Side-chain swaps in a minibinder against a group II intron maturase domain

The target is a bacterial group II intron maturase-specific domain-containing protein.

Target sequence: MKLTVNREKSCTVSVFAIRNFKFLGFALGRNGKGIYVRVHPKSWKKFKSRLKELSSRKQCQSIRPSLEKTKVYARGWLNYYGIASMKSNIDDINGWLYHRIRMCIWKQWKKPRTKYKNLVKLGIPEHYAATIANSRRKYWYISNNKAVIWALNKERLINSGYYDLATAYQSVHVNY

Starting binder: GREELLARYEREFLEAYEKSKELFAENEEIIKAGKADGKSPARVAIHRKITESKIRGFLLMEKIDALQ

In silico complex, binder last:
């Protein structure tokens, strides 16, 4: 279809405007079972961009409100898109979002002494906790260290209000 | 001809689009009623209808593109 008439911004019901939204944010995929519905790449980009905003260090001054805002957004998104096949994509974004939350918590601990105390409290051996707490690595790198992941594991984050995207997807998705 | 077939496919696409919107609204009501579990009969039924409507809409888009 050629773009020879009306601008998309001026018409909400035109066939062209509908097609430019990529049929309500979805795309088709193919596998051994045939044709299936998947999330459009632009919808993924928007989703990840919004999650990045909600889990930014500025927005995460208090982790509990940030987790709640993220839950509200992600739950609505999954209720709409969860009919689509997205297991691999959602697992990747889930891991990425966990990592961002660990980074936010790591920053909130601020001083190496506080980081050390919290790591030990969460079960990290003292010598290892001292090394990690005094790391000069950037927050993104150090928040993916195995000791930090063990201290700020999925179960603990879920208990603090983290909305696990993989579990949430599994609860709303129906396989055909 | 071509013009008539194109007009037919465009009309059918708009119908599929509007049907999908109705089905998503129905899905939202099911969720509000506390039936968000993907295994509930209401959720299975609505997921099937939405999936079928989406596939039909995309196949119509392909037919329209082929006539361009």
């Amino acid at each position: 279809m050629k773009l020879t008439v009306n601008r998309e911004k001026s018409c909400t019901v035109s066939v062209f405007a509908i097609r430019n939204f990529k049929f309500l944010g979805f795309a088709l995929g193919r596998n051994g079972k045939g044709i299936y519905v998947r999330v459009h790449p632009k919808s993924w980009k928007k989703f990840k961009s919004r999650l990045k905003e909600l889990s930014s260090r500025k927005q995460c001054q208090s982790i509990r409100p940030s987790l709640e805002k993220t839950k509200v957004y992600a739950r609505g998104w999954l209720n709409y898109y969860g009919i689509a096949s997205m297991k691999s994509n959602i697992d990747d974004i889930n891991g990425w979002l966990y990592h961002r939350i660990r980074m936010c918590i790591w920053k909130q601990w601020k001083k190496p002494r506080t980081k050390y105390k919290n790591l030990v409290k969460l079960g990290i051996p003292e010598h290892y906790a001292a090394t990690i707490a005094n790391s000069r690595r950037k927050y993104w790198y150090i928040s993916n260290n195995k000791a930090v992941i063990w201290a700020l594991n999925k179960e603990r984050l879920i208990n603090s209000g983290y909305y696990d995207l993989a579990t949430a997807y599994q609860s709303v998705h129906v396989n055909y | 001809g071509r013009e008539e077939l194109l007009a037919r496919y465009e009309r059918e696409f708009l119908e599929a689009y509007e049907k999908s919107k109705e089905l998503f609204a129905e899905n939202e009501e099911i969720i509000k009623a506390g039936k968000a579990d993907g295994k509930s009969p209401a959720r299975v039924a609505i997921h099937r209808k939405i999936t079928e409507s989406k596939i039909r809409g995309f196949l119509l888009m392909e037919k329209i593109d082929a006539l361009q």

All structures and binding outcomes described here are computational predictions, and none comes from an assay.

1. What happens on swapping the binder's serine 20 to valine and glycine 38 to serine? The variant underperforms the start in silico and is dropped. Originally, Gly38 shares a backbone hydrogen bond with target Ser171, and Ser20 grazes target Phe23 and Leu24. The variant cannot be placed reliably, so its contacts offer no explanation.

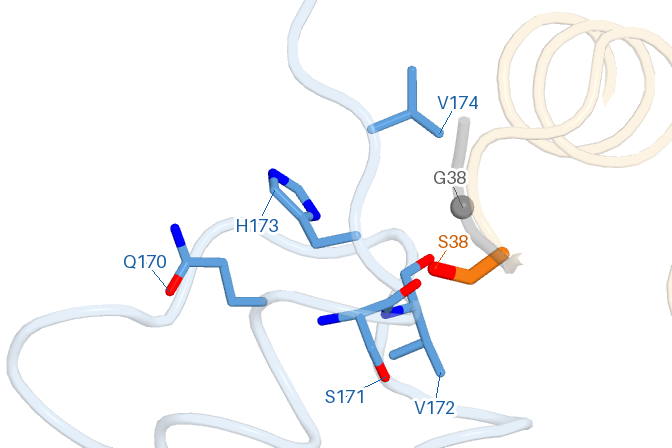
Glycine 38 to serine, overlaid on the earlier pose near target Ser171, with the old side chain gray, the new orange and target residues blue. Each close-up shows one of several predicted models, with close polar atoms joined by dashes; some don't hold up in repeat predictions, and the text doesn't count them.

2. How does lysine 54 to leucine, in the binder's second helix, fare? It is computed to be strongly favorable and becomes the best design so far. Lys54 lay against target Phe23 and Phe26; Leu54 meets target Phe21, Phe26 and Val37. The binder shifts, and its Phe13 trades target Phe23 for Ala17 and Phe21. This oily patch probably suits leucine better than a charged side chain.

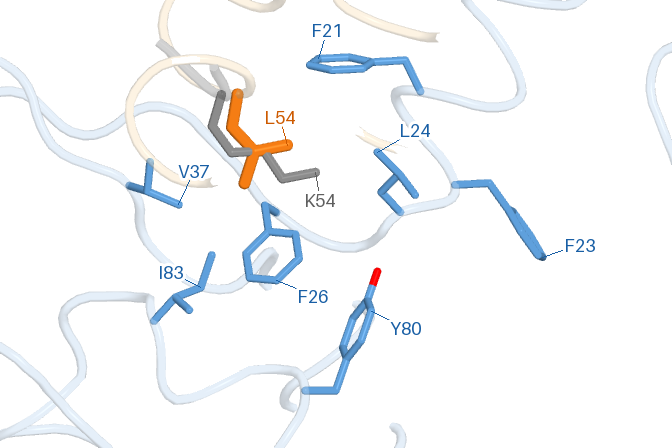
Lysine 54 to leucine, among target Phe21, Phe23, Phe26 and Val37.

3. What about swapping histidine 47 to leucine, leucine 54 to isoleucine and isoleucine 55 to tryptophan? The variant greatly underperforms in silico and is discarded. Trp55 reaches beyond target Ile35 and Val37 to Leu3 and Val5, but Leu47 lacks His47's hydrogen bonds, and binder positions 13 and 54 lose target Phe21. Added bulk may displace the binder, though no swap is tested alone.

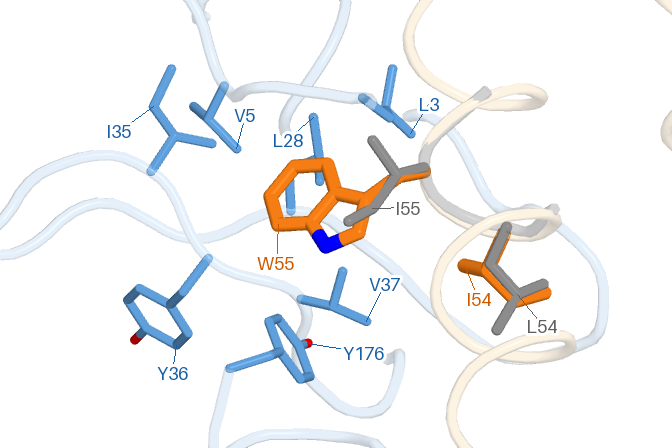
Leucine 54 to isoleucine and isoleucine 55 to tryptophan near target Ile35 and Val37, with the old binder overlaid on the new pose.

4. What follows from phenylalanine 13 to tyrosine with glycine 57 to serine? The pair is computed to be strongly unfavorable. In the binder's first helix, Phe13 touches target Ala17, Ile18 and Phe21, whereas Tyr13 touches Val15 and Ile18 in a shifted pose. Ser57 finds no lasting partner. The added hydroxyls may fit poorly beside this nonpolar surface.

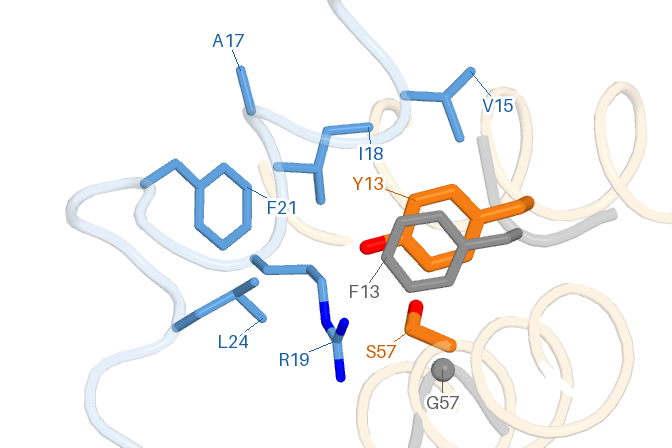
Phenylalanine 13 to tyrosine and glycine 57 to serine, near target Val15, Ile18 and Phe21.

5. How do glycine 57 to lysine and phenylalanine 58 to isoleucine compare? They underperform by a wide margin in silico. Ile58 keeps Phe58's contacts with target Phe26, Ala27 and Leu28 but loses Phe21, as do binder Phe13 and Leu54. Lys57 makes no steady contact. Losing the broad ring plausibly loosens this cluster, though lysine may contribute.

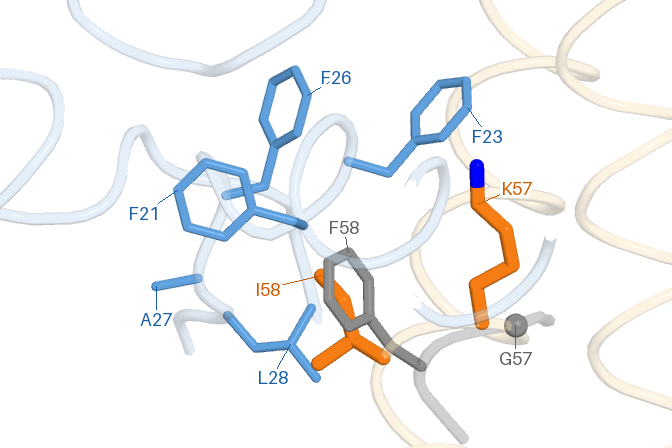
Phenylalanine 58 to isoleucine and glycine 57 to lysine, near target Phe21, Phe26 and Leu28.

6. What comes of glycine 38 to serine with histidine 47 to aspartate? The variant outperforms in silico and becomes the best design so far. In the binder's loop, Ser38 retains glycine's backbone bond to target Ser171, adds a hydrogen bond to that backbone and rests against target Val172 through Val174. Position 47 loses its bond to target Val172, while binder Arg43 gains one. A better-seated loop may explain the gain, but Ser38 also appeared in the unfavorable first variant, so context seems to matter.

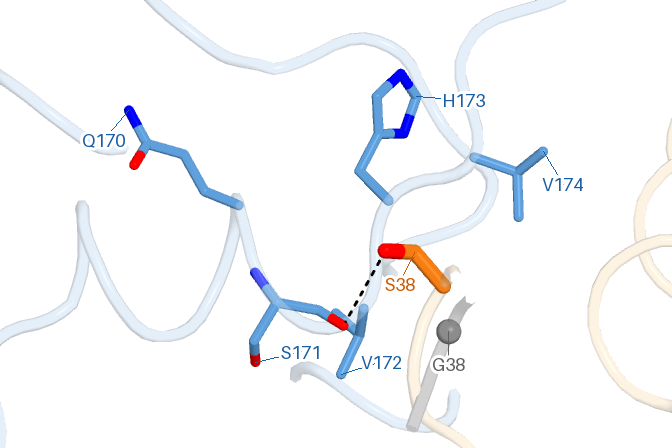
Glycine 38 to serine, beside target Gln170 through Val174.

7. What is the effect of arginine 48 to phenylalanine with glutamate 62 to tryptophan? It is computed to be strongly unfavorable. Position 48 holds target Tyr176 either way, but Trp62 merely leans on target Leu28 and Arg30, where Glu62 formed a salt bridge with Arg30. Losing that charge pair may contribute, and the pose also moves.

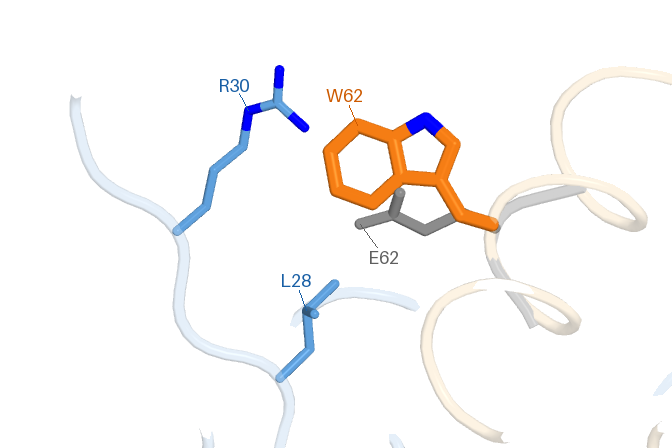
Glutamate 62 to tryptophan near target Leu28 and Arg30, with the old binder overlaid on the new pose.

8. How does the binder respond to glutamate 10 to aspartate and phenylalanine 24 to tyrosine? It greatly underperforms in silico. Asp10 gains target Cys11 and Val15, while Tyr24 gains a hydrogen bond to target Tyr80's backbone but loses target Leu24. Binder Phe13 also leaves target Phe21. The new contacts apparently cannot repay the disturbed packing.

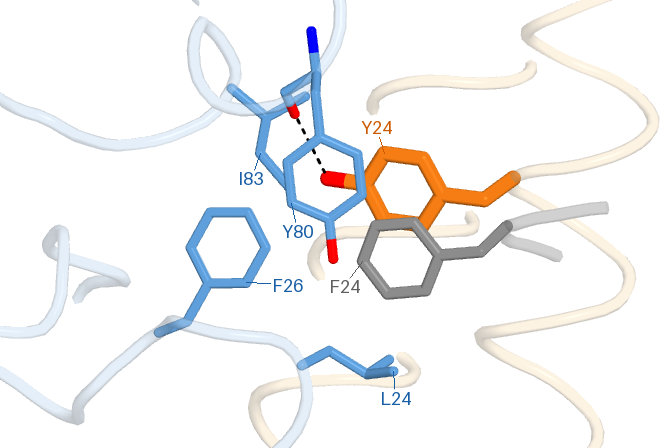
Phenylalanine 24 to tyrosine, among target Leu24, Phe26 and Tyr80.

9. What does leucine 54 to phenylalanine do alone? The swap is computed to be strongly unfavorable. Phe54 keeps target Phe26 and Val37 but exchanges Phe21 for Phe23 as the binder shifts. Both side chains are hydrophobic, so leucine's advantage probably lies in size and shape.

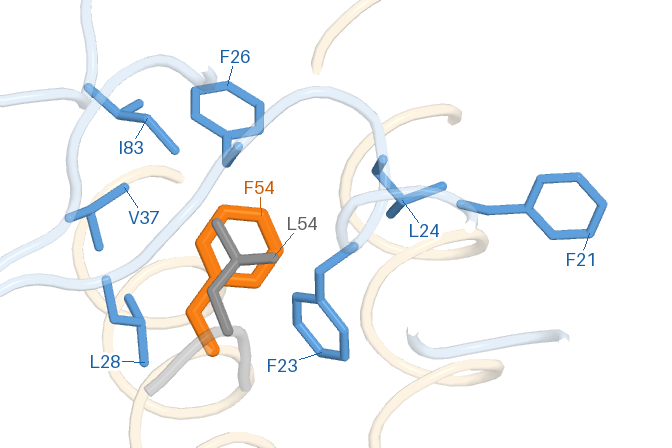
Leucine 54 to phenylalanine, among target Phe21, Phe23, Phe26 and Val37.

10. Where does serine 20 to alanine lead? The variant performs about the same in silico, and serine stays. Ser20 only brushes target Phe21 and Leu24, and Ala20 only Leu24, suggesting that the hydroxyl contributes little here.

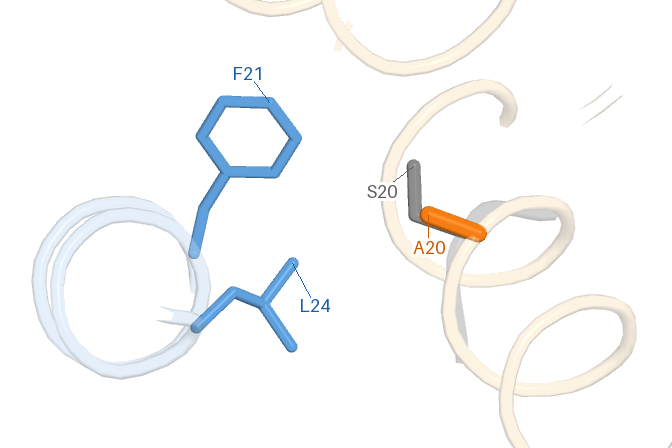
Serine 20 to alanine, near target Phe21 and Leu24.

11. What results from glutamate 18 to lysine, aspartate 47 to serine and serine 53 to valine? The combination is computed to be favorable and becomes the best design so far. Position 18 still lacks a steady partner, position 53 still grazes target Phe21, and Ser47 keeps target Val174 and Tyr176 while losing Ile83. These contacts do not explain the gain. It may be indirect: binder Ser20, Leu59 and Met61 newly settle against target Phe21, Leu28 and Ile18, respectively.

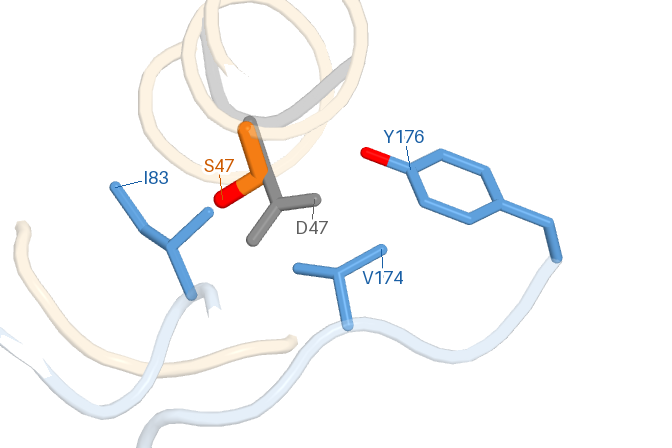
Aspartate 47 to serine, near target Ile83, Val174 and Tyr176.

12. How do phenylalanine 24 to leucine and glycine 57 to tryptophan fare? They greatly underperform in silico. Phe24 spans target Leu24, Phe26 and Tyr80, whereas its replacement reaches only Tyr80, and Trp57 finds no stable contact. The smaller side chain at 24 probably leaves this patch underfilled.

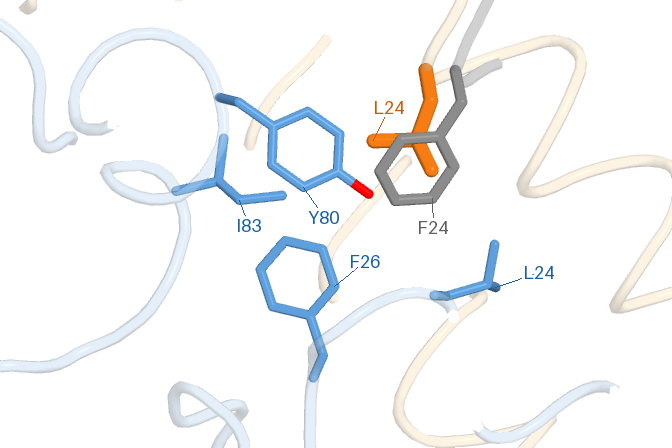
Phenylalanine 24 to leucine, among target Leu24, Phe26 and Tyr80.

13. What about arginine 43 to leucine, arginine 48 to threonine and glutamate 62 to tyrosine? The set is computed to be unfavorable. Leu43 replaces hydrogen bonds to the backbones of target Asn79 and Val172 with nonpolar contact, and Thr48 keeps only its backbone bond to target Tyr176. Tyr62 reaches target Arg19 and Phe21 but forfeits the Arg30 salt bridge. The lost interactions likely outweigh the new ones.

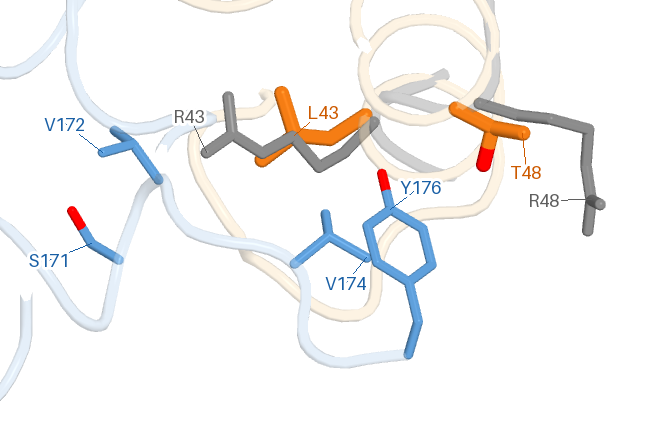
Arginine 43 to leucine and arginine 48 to threonine near target Val172 and Tyr176, with the old binder overlaid on the new pose.

14. What happens with glutamate 10 to glycine, phenylalanine 58 to glutamate and leucine 59 to phenylalanine? The variant underperforms severely in silico and yields no trustworthy pose. Phe58 had covered target Phe21 and Phe26 through Leu28, with Leu59 against target Leu28 and Ile35. A charge on that oily surface is probably costly, and glycine may weaken the first helix.

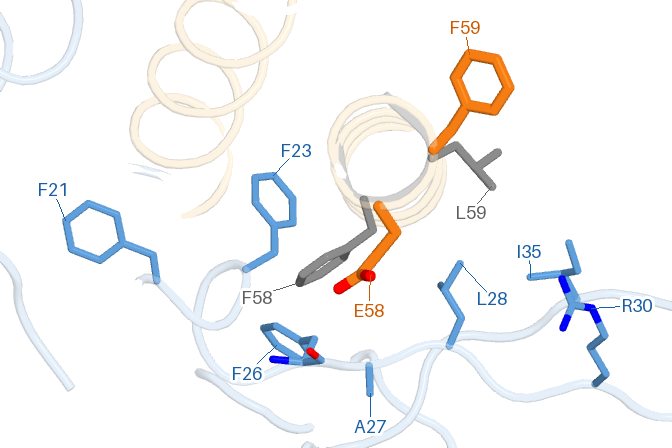
Phenylalanine 58 to glutamate and leucine 59 to phenylalanine, near target Phe21, Phe26, Leu28 and Ile35.

15. How does leucine 6 to phenylalanine compare? It is computed to be roughly neutral and is not kept. Leu6 only skims target Arg7, and Phe6 has no lasting contact, so this position seems peripheral.

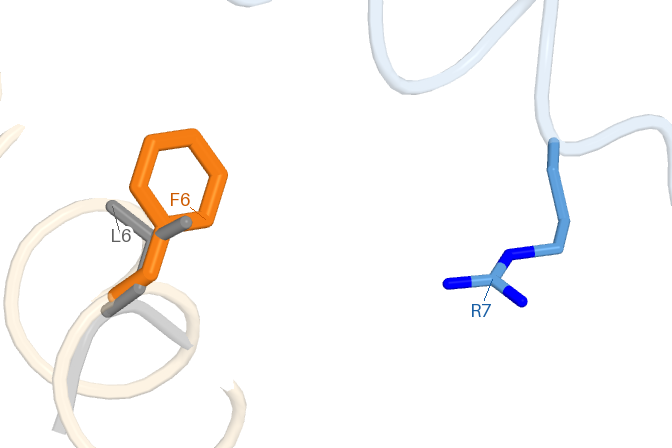
Leucine 6 to phenylalanine, near target Arg7.

16. What follows from serine 20 to alanine, alanine 36 to proline and serine 38 to alanine? The variant underperforms in silico. Ala38 loses the hydrogen bonds to target Ser171, Ala20 loses target Phe21, and Pro36 only brushes target Arg75. Removing the loop's hydroxyl or stiffening its backbone could each unseat it.

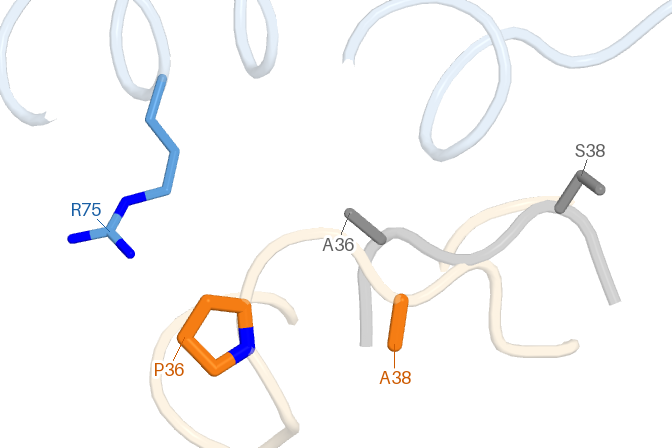
Serine 38 to alanine and alanine 36 to proline with target Arg75, the old binder overlaid on the new pose.

17. What comes of serine 38 to threonine, arginine 48 to lysine and threonine 51 to leucine? The variant roughly ties in silico and is not adopted. Thr38 preserves the bonds to target Ser171, and Lys48 still holds target Tyr176. Leu51 gives up a hydrogen bond to Tyr176 but adds target Val37, perhaps an even trade.

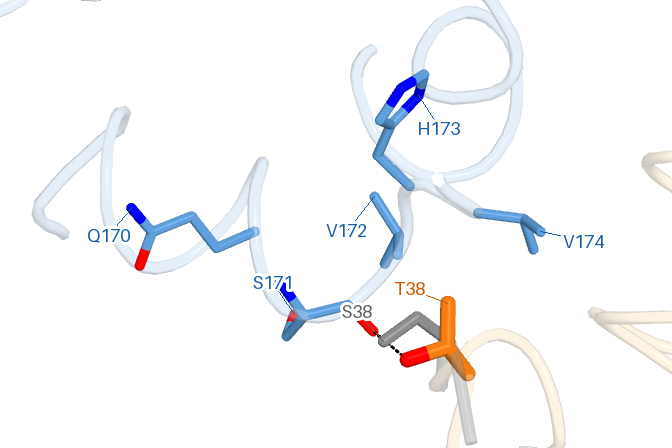
Serine 38 to threonine, beside target Gln170 through Val174.

18. What is the effect of phenylalanine 24 to methionine with valine 44 to methionine? It is computed to be strongly unfavorable. Both positions keep their partners, so their contacts do not explain the drop. Elsewhere, binder Ser20 loses target Phe21 and binder Arg43 loses target Asn79. Flexible methionines may fit less snugly.

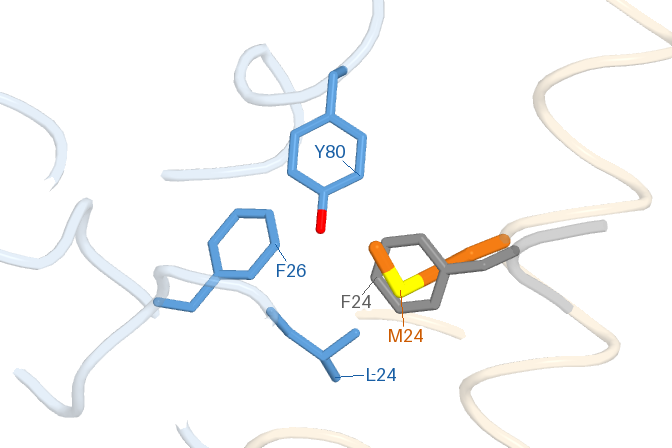
Phenylalanine 24 to methionine, among target Leu24, Phe26 and Tyr80.

The best design overall is variant 11, which carries Lys18, Ser38, Ser47, Val53 and Leu54. It greatly outperforms the start in silico, and its interface is predicted with confidence.

Final binder: GREELLARYEREFLEAYKKSKELFAENEEIIKAGKADSKSPARVAISRKITEVLIRGFLLMEKIDALQ

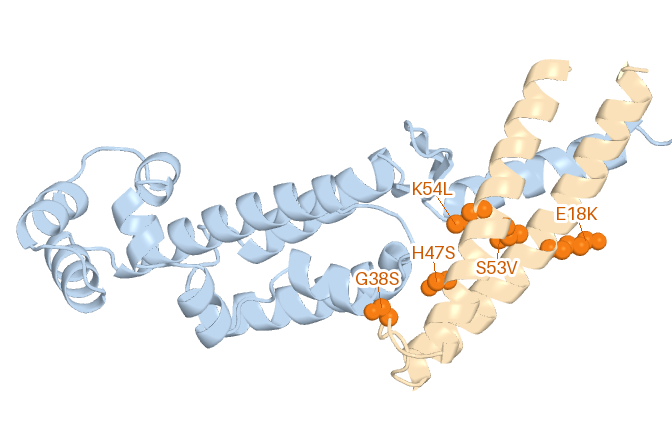
The final complex, with the target pale blue, the binder pale orange and side chains that differ from the start as orange spheres.

The predictions favor a binder that closely covers the target's hydrophobic surface around Phe21, Phe26, Leu28, Val37 and Tyr80. Leucine at binder position 54 has the clearest support, beating both lysine and phenylalanine in single swaps. Evidence from combined swaps favors keeping phenylalanine at binder positions 13, 24 and 58.

Around that core, the predictions favor serine or threonine at binder position 38 for bonding to target Ser171, arginine at 43 for the target backbone at Asn79 and Val172, and glutamate at 62 opposite target Arg30. Binder position 6 appears tolerant. The predictions disfavor charge in the hydrophobic core, extra bulk at 54 and, less certainly, replacing binder Gly57. Added contacts alone are a poor guide, since several unfavorable variants gain new partners while sliding from target Phe21 toward Phe23.